Exploring a minibinder's interface with thymidylate kinase

The target is thymidylate kinase from Pseudomonadota, an enzyme that phosphorylates dTMP on the way to DNA synthesis. Its site for our 65-residue helical minibinder is made mostly of helices and loops, mixing charged and hydrophobic side chains.

Target sequence: MGKLITFEGGDGSGKSTQLRLTADWLTSIGKRIITTFEPGDTQLGAKIRQLLLSGEDVPVPECEMLLFLADRAQHVREVVQPALQRGDWVLCDRYSDSTLAYQLAARKLGAADELLRQMLTFAECGVTPDLTLWFDLPVSAALERMRQRQQAGEKSTRLDDEALSFHQRVTAAFASQAEAEPGRMMRVDAVGDIKSVEQQVHHIIRTRFSL

Starting binder: SEAERERLRAAFKARGKSQDEFENALLVLQLVEDIGEDAVEEYFDDDDDNFWGQRALHWYKRAMR

Computed backbone of the complex, before any changes:
Amino acid sequence: MGKLITFEGGDGSGKSTQLRLTADWLTSIGKRIITTFEPGDTQLGAKIRQLLLSGEDVPVPECEMLLFLADRAQHVREVVQPALQRGDWVLCDRYSDSTLAYQLAARKLGAADELLRQMLTFAECGVTPDLTLWFDLPVSAALERMRQRQQAGEKSTRLDDEALSFHQRVTAAFASQAEAEPGRMMRVDAVGDIKSVEQQVHHIIRTRFSL
Amino acid sequence: SEAERERLRAAFKARGKSQDEFENALLVLQLVEDIGEDAVEEYFDDDDDNFWGQRALHWYKRAMR
Repeated sequence: MGKLITFEGGDGSGKSTQLRLTADWLTSIGKRIITTFEPGDTQLGAKIRQLLLSGEDVPVPECEMLLFLADRAQHVREVVQPALQRGDWVLCDRYSDSTLAYQLAARKLGAADELLRQMLTFAECGVTPDLTLWFDLPVSAALERMRQRQQAGEKSTRLDDEALSFHQRVTAAFASQAEAEPGRMMRVDAVGDIKSVEQQVHHIIRTRFSL
Repeated sequence: SEAERERLRAAFKARGKSQDEFENALLVLQLVEDIGEDAVEEYFDDDDDNFWGQRALHWYKRAMR
């Protein structure tokens, strides 16, 4: 029986690195692994991803959300659900928690809106994560990692509070989601080095699935 | 710069873009000022994890052309 593990967090939180490391580890202990991501890991989804990233105009928030949900429905039915039914484990970079954090909460469509939450559930096509890993890294720490990669030792300019505001709302939304569903969504302290974060992820997964 | 910040704000307002789209583009502007546009672009292209960064960079470039 396959398991769905989703990887959530802001850009630069290290979740993609940890997804790859987790896939390698689970493979080494005999699991069949499918790695995937949203949006864009189907042929239709790739077109939707292009509209979301680089279209002529930014979609209005409602259109943006609907495009993410359309991608998800196609992705679940074409990729995720069949893999789980074969007994494969699916490691997915972003899922419904991203839409809740980014669109409903941070872009203020309404995190408590019942209709919008039902639309999220509808798009999942009956597939909910067995475990969600939330990689908690402050936005400032993520950006400092970027600067250090380019030039070590140079004192960074203090970022404008307005420039950070959206991503801080995203982080707060993920925190609220983890608090509301502690049995499904587990916090990973992403401040440490790659090995430290990896050890947390292994512990969570071993505990959750009795490995 | 403050002049580029206000140019960005005006461009986003004129196009009816939301405050959060401006906030994301402003973050890109500050990163571009710190390490240069090519370095920012290379960083966001380096990892699938950077969907939102790639999008912000796209709109920043369009607003500043």

Every structure here is a computed model, and every effect on binding is predicted from those models rather than measured. Each design alters the baseline, the best binder so far. Residues belong to the binder unless marked as the target's.

1. Do K to R at position 17, D to L at 20, E to N at 23 and L to I at 31 damage the interface? Yes, predicted binding suffers badly. In the baseline, D20 and E23 form salt bridges with target R107 and R169, which neutral replacements cannot make. That may matter, but this design cannot be placed reliably on the target, so its contacts are unknown.

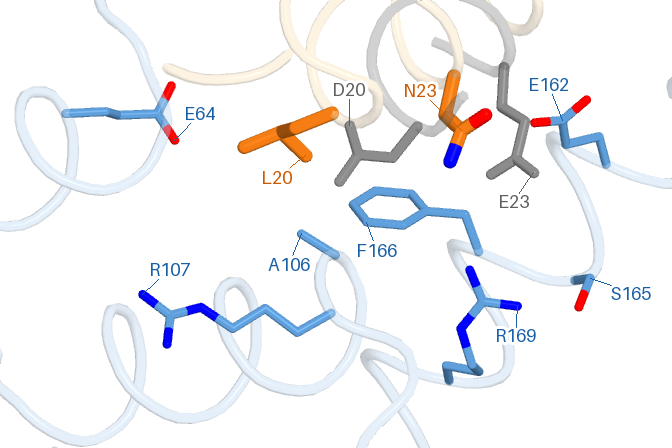
E to N at 23 and D to L at 20 near target R107 and R169, with old side chains gray, new ones orange and target residues blue. Here and below, any dashes link polar atoms that lie close in one sampled model; only those that persist from model to model count as bonds in the text.

2. Do N to H at position 24, Y to F at 43, W to D at 52 and W to Y at 59 improve binding, or are they a liability? They are a predicted liability. W52 lies against target D11, F68 and Y102. Aspartate gains a salt bridge to target R94, but leaves target F68 and puts a negative charge beside target D11. Y59 keeps only V58 of the target's G55 to V58 loop. H24 and F43 retain familiar partners, so the lost tryptophans are the likelier cause.

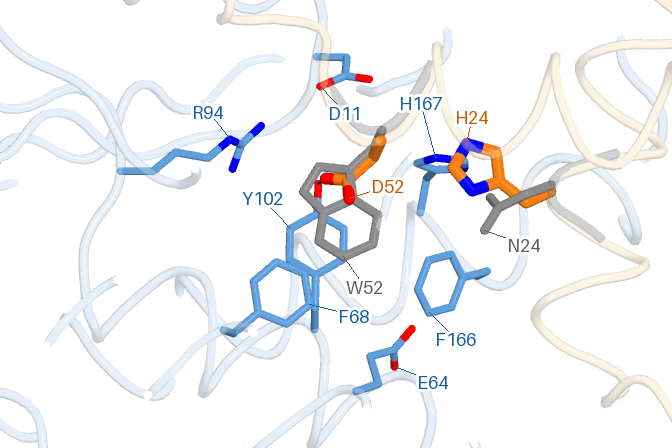
W to D at 52 and N to H at 24, with target D11, F68, R94 and H167.

3. How do D to W at position 20 and R to M at 55 change affinity? The models leave it about the same, and the baseline stays. Salt bridges to target R107 and E64 disappear, while W20 rests on target A106 and F166, and M55 on target L53. New hydrophobic packing may offset the lost charge pairs.

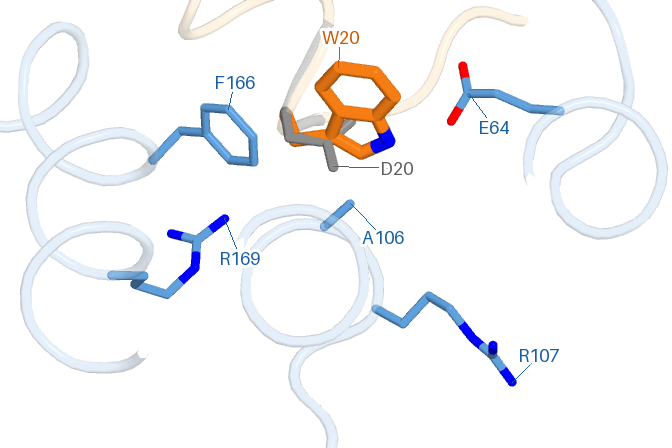
D to W at 20, with target A106, R107 and F166.

4. Are F to Y at position 22, E to F at 23, W to Y at 52 and G to S at 53 likely to hurt the interaction? Yes, it is predicted to weaken. Y52 keeps the aromatic packing, and S53 adds a hydrogen bond to target D11. However, F23 loses the salt bridge to target R169, and Y22, R5 and R9 lose interactions with target E162. Those losses may outweigh the gains.

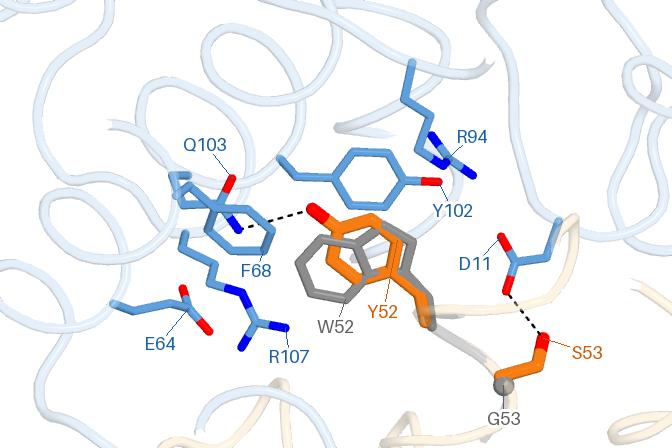
W to Y at 52 and G to S at 53, with target D11, F68 and Y102.

5. Does the interface suffer with Q to I at position 19, F to K at 22, A to V at 39 and F to L at 51? Yes, computed binding is far worse. The baseline's F51 nestles among target P39, R49, L52, L53 and F68, while Q19 and F22 meet target E162. Leucine might fill the space around 51 less well, but the model is too uncertain to show what happens.

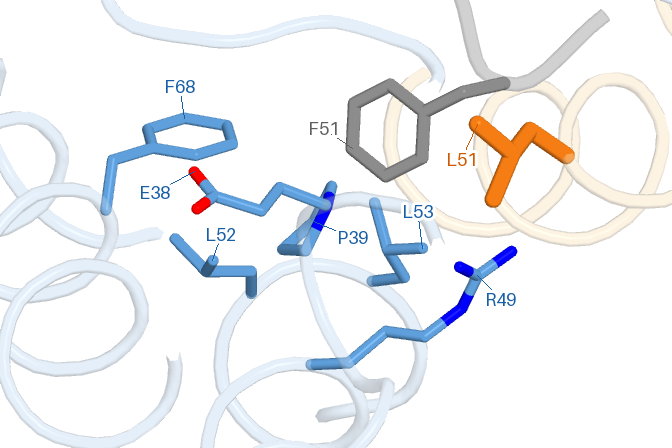
F to L at 51, with target P39, R49, L53 and F68.

6. Are E to W at position 21, F to Q at 51, W to Y at 52 and W to M at 59 an improvement or a liability? The prediction says a liability. Q51 hydrogen bonds to target E38 and R49 but gives up most of the ring's packing. M59 has no lasting hold on the target's loop, and positions 20 and 21 lose their salt bridges to target R107. The new polar contacts apparently cannot compensate.

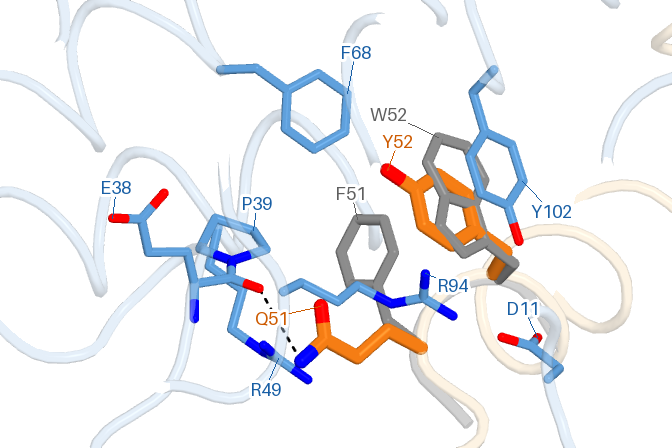
F to Q at 51 and W to Y at 52, with target E38, R49, F68 and Y102.

7. What do K to Y at position 17 and D to N at 48 do to affinity? They raise predicted affinity, making this the new baseline. Y17 keeps the contact with target V58 and adds a hydrogen bond to target D57. Loop residue D48 only grazes target R49, whereas N48 settles against target F37 and D93 and hydrogen bonds to target K15, E38, R49 and D93. Shedding a charge may let this loop approach the target's acidic D93, though neither change is tested alone.

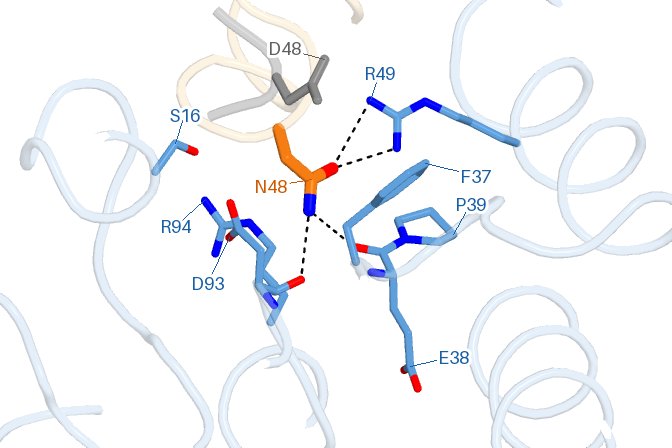
D to N at 48, with target F37, E38, R49 and D93.

8. Would E to D at position 21 and F to A at 51 hurt the interaction? Yes, the models expect them to. D21 preserves the contacts with target V58 and R107. A51, however, only brushes the target, where phenylalanine presses against target P39, R49, L53 and F68. The missing ring is the likely cause.

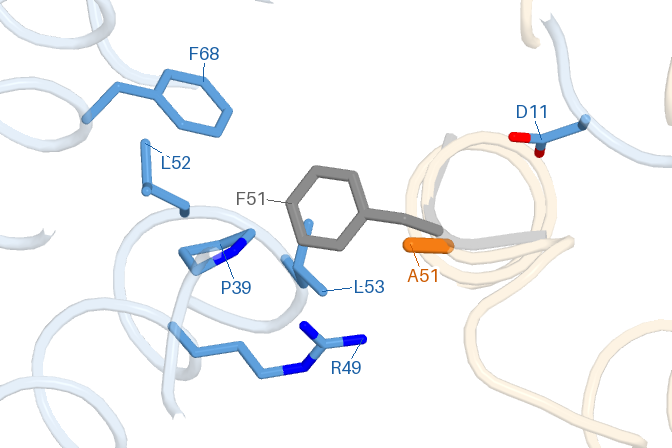
F to A at 51, with target P39, R49, L53 and F68.

9. Do D to T at position 34 and R to Y at 62 damage the interface? Yes, binding is expected to suffer. T34 trades a salt bridge with target R147 for contact with target T157. Y62 leans on target E56 and V58 but loses arginine's hydrogen bond to the target's backbone. Packing seems a poor substitute for one or both polar links.

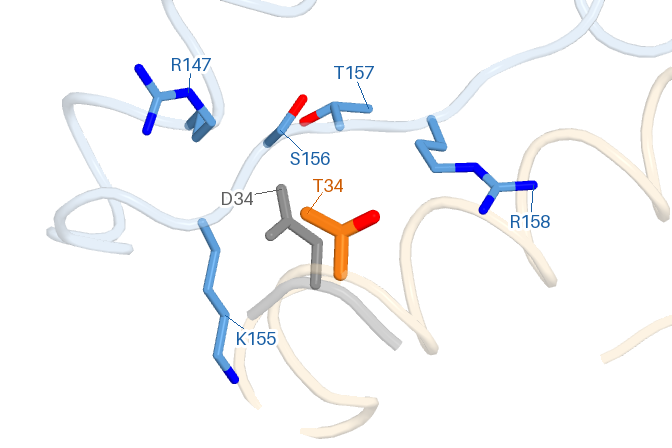
D to T at 34, with target R147 and T157.

10. Do N to A at position 48 and W to Y at 52 improve binding, or set it back? Neither: predicted binding is about the same, so the baseline stands. A48 keeps only a backbone hydrogen bond to target R49. Y52 still meets target F68 and Y102, adding contact with target R94 and a hydrogen bond to target Q103. Either tyrosine compensates, or the N48 network matters less than it appears to.

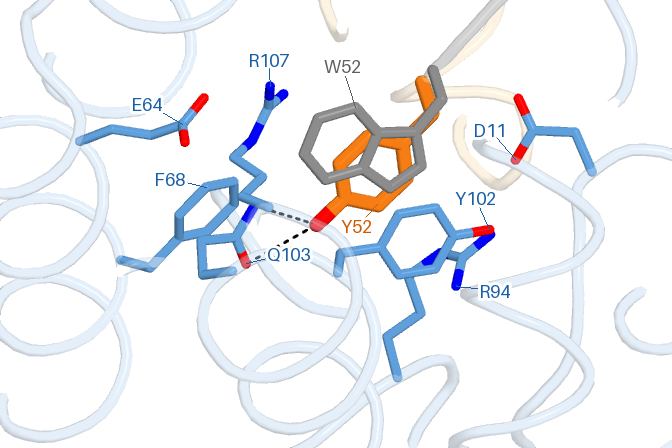
W to Y at 52, with target F68, R94, Y102 and Q103.

11. How does affinity respond to R to A at position 5, S to Q at 18, F to M at 22 and R to W at 55? It is predicted to fall sharply. A5 loses salt bridges to target D160 and E162, and M22 scarcely reaches the latter. Q18 finds target P61, while W55 replaces a salt bridge to target E64 with a hydrogen bond. Y17 also leaves the target's loop, suggesting widespread disruption.

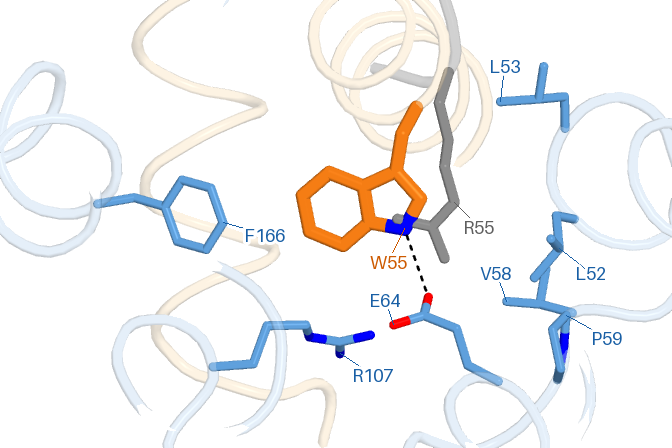
R to W at 55, with target L53, E64 and R107.

12. Is the interaction likely to weaken with Y to L at position 17 and E to Y at 23? Yes, according to the models. L17 still touches target V58 but cannot hydrogen bond to target D57. Y23 loses the salt bridge to target R169, and nearby contacts with target E162 fade. This echoes design 4, suggesting that an aromatic ring suits position 23 poorly.

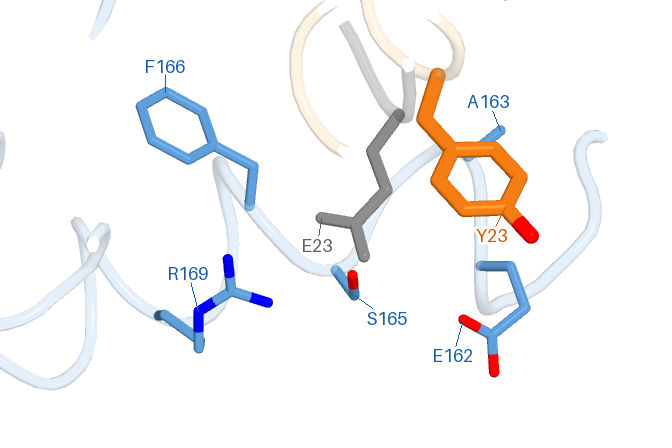
E to Y at 23, with target E162, F166 and R169.

13. Do R to K at position 5, E to D at 21, N to Q at 24 and Q to E at 30 damage the interface? No, predicted binding benefits, and all four enter the baseline. K5 keeps the salt bridges to target D160 and E162, and E30 adds packing against target L159 and D160. Yet E30 brings like charges together, D21 loses the salt bridge to target R107, and Q24 loses a hydrogen bond to target H167. The contacts do not clearly explain the gain.

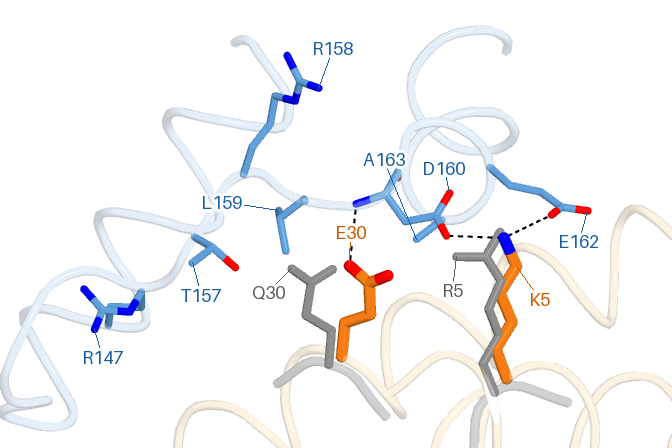
Q to E at 30 and R to K at 5, with target L159, D160 and E162.

14. Are Y to E at position 17, D to R at 20, D to E at 21 and L to M at 27 a help or a liability? They are a computed liability. E17 places an acid beside target D57, while E21 stays near target E64. Position 20 switches its salt bridge from target R169 to target E64, and M27 leaves target L143 for other neighbors. Repulsion and shifted packing may both contribute.

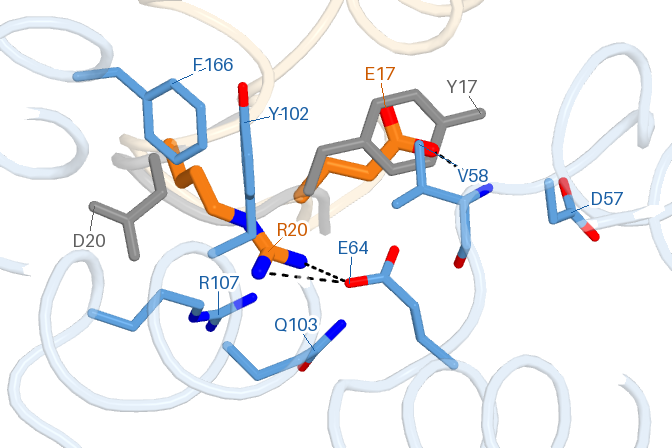
D to R at 20 and Y to E at 17, with target D57, V58 and E64.

15. How do E to S at position 30 and D to N at 47 affect affinity? Predicted affinity stays about level, and neither change is kept. S30 gives up the packing and hydrogen bond at target D160, but also removes a possible repulsion, so the effects may cancel. Position 47 has little contact either way.

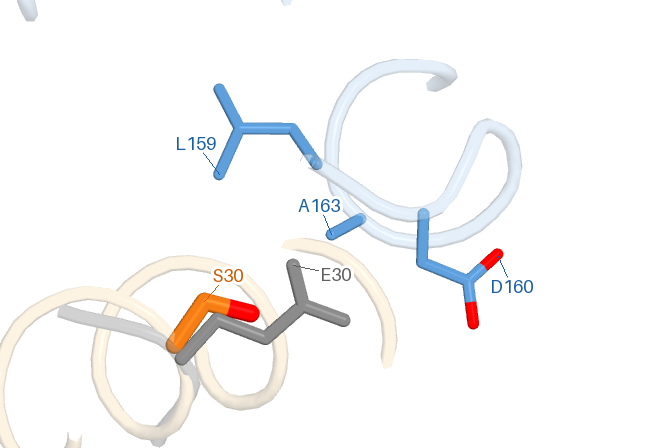
E to S at 30, with target L159, D160 and A163.

16. Would N to H at position 50, W to N at 52, W to V at 59 and R to H at 62 hurt the interaction? Yes, modelled binding weakens. H50 gains contact with target D11 and G12, and H62 keeps the hydrogen bond to target E56. But N52 no longer reaches target F68, and V59 touches only V58 in the target's loop. As in design 2, lost aromatic surface is a plausible cause.

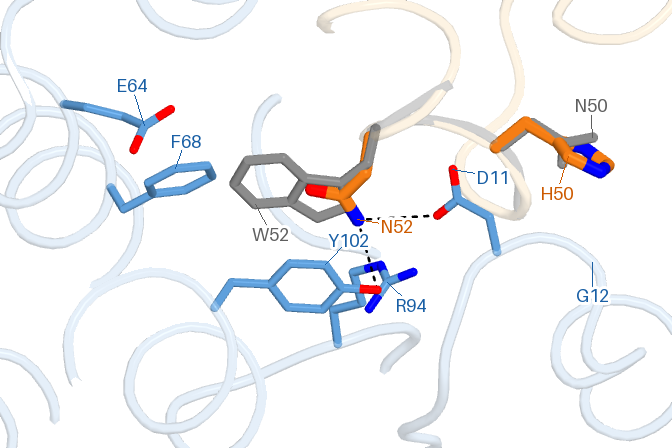
W to N at 52 and N to H at 50, with target D11, G12, F68 and Y102.

17. Do Q to F at position 24 and I to L at 35 improve binding, or are they a liability? They are predicted to be a large liability. F24 keeps target F166 and adds target H167. L35 keeps target M146, but both it and Y43 lose target Q150. These modest shifts do not account for so large a drop.

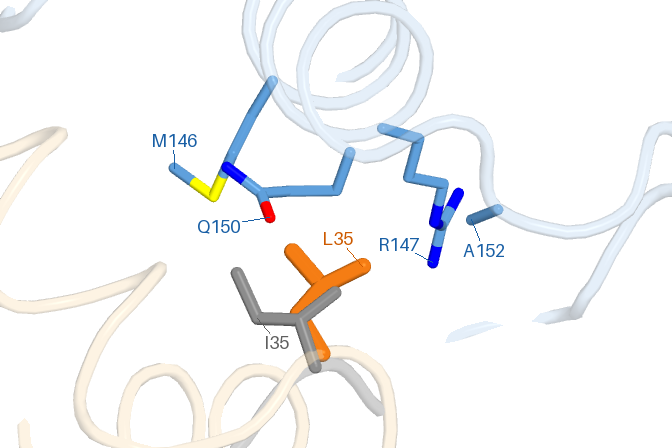
I to L at 35, with target M146 and Q150.

Design 13 is the best overall, with far better predicted binding than the start. It combines its own K5, D21, Q24 and E30 with Y17 and N48 from design 7.

Final binder: SEAEKERLRAAFKARGYSQDDFEQALLVLELVEDIGEDAVEEYFDDDNDNFWGQRALHWYKRAMR

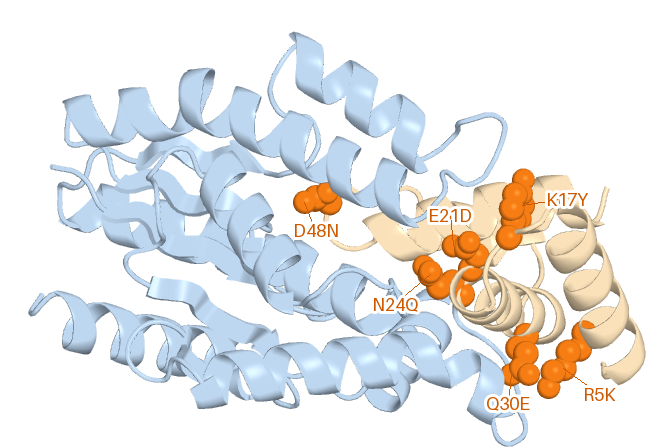
The final complex, with the target pale blue, the binder pale orange and side chains that differ from the start as orange spheres.

What does this target want? Because changes come in groups, lessons about single positions are inferences. The predictions favor large aromatic side chains on the binder's last helix: phenylalanine at 51 among target P39, L53 and F68, tryptophan or perhaps tyrosine at 52 against target F68 and Y102, and tryptophan at 59 across the target's G55 to V58 loop.

Around these, they favor a positive charge at 5 for target D160 and E162, and acids at 23 and 34 for target R169 and R147. Tyrosine at 17 and neutral asparagine at 48 do well together, and the best design retains hydrophobic L27, L31 and I35 along target L143 and M146. The predictions argue against shrinking the aromatic anchors, putting bulky rings at 23 or 24, or placing an acid at 17 beside target D57.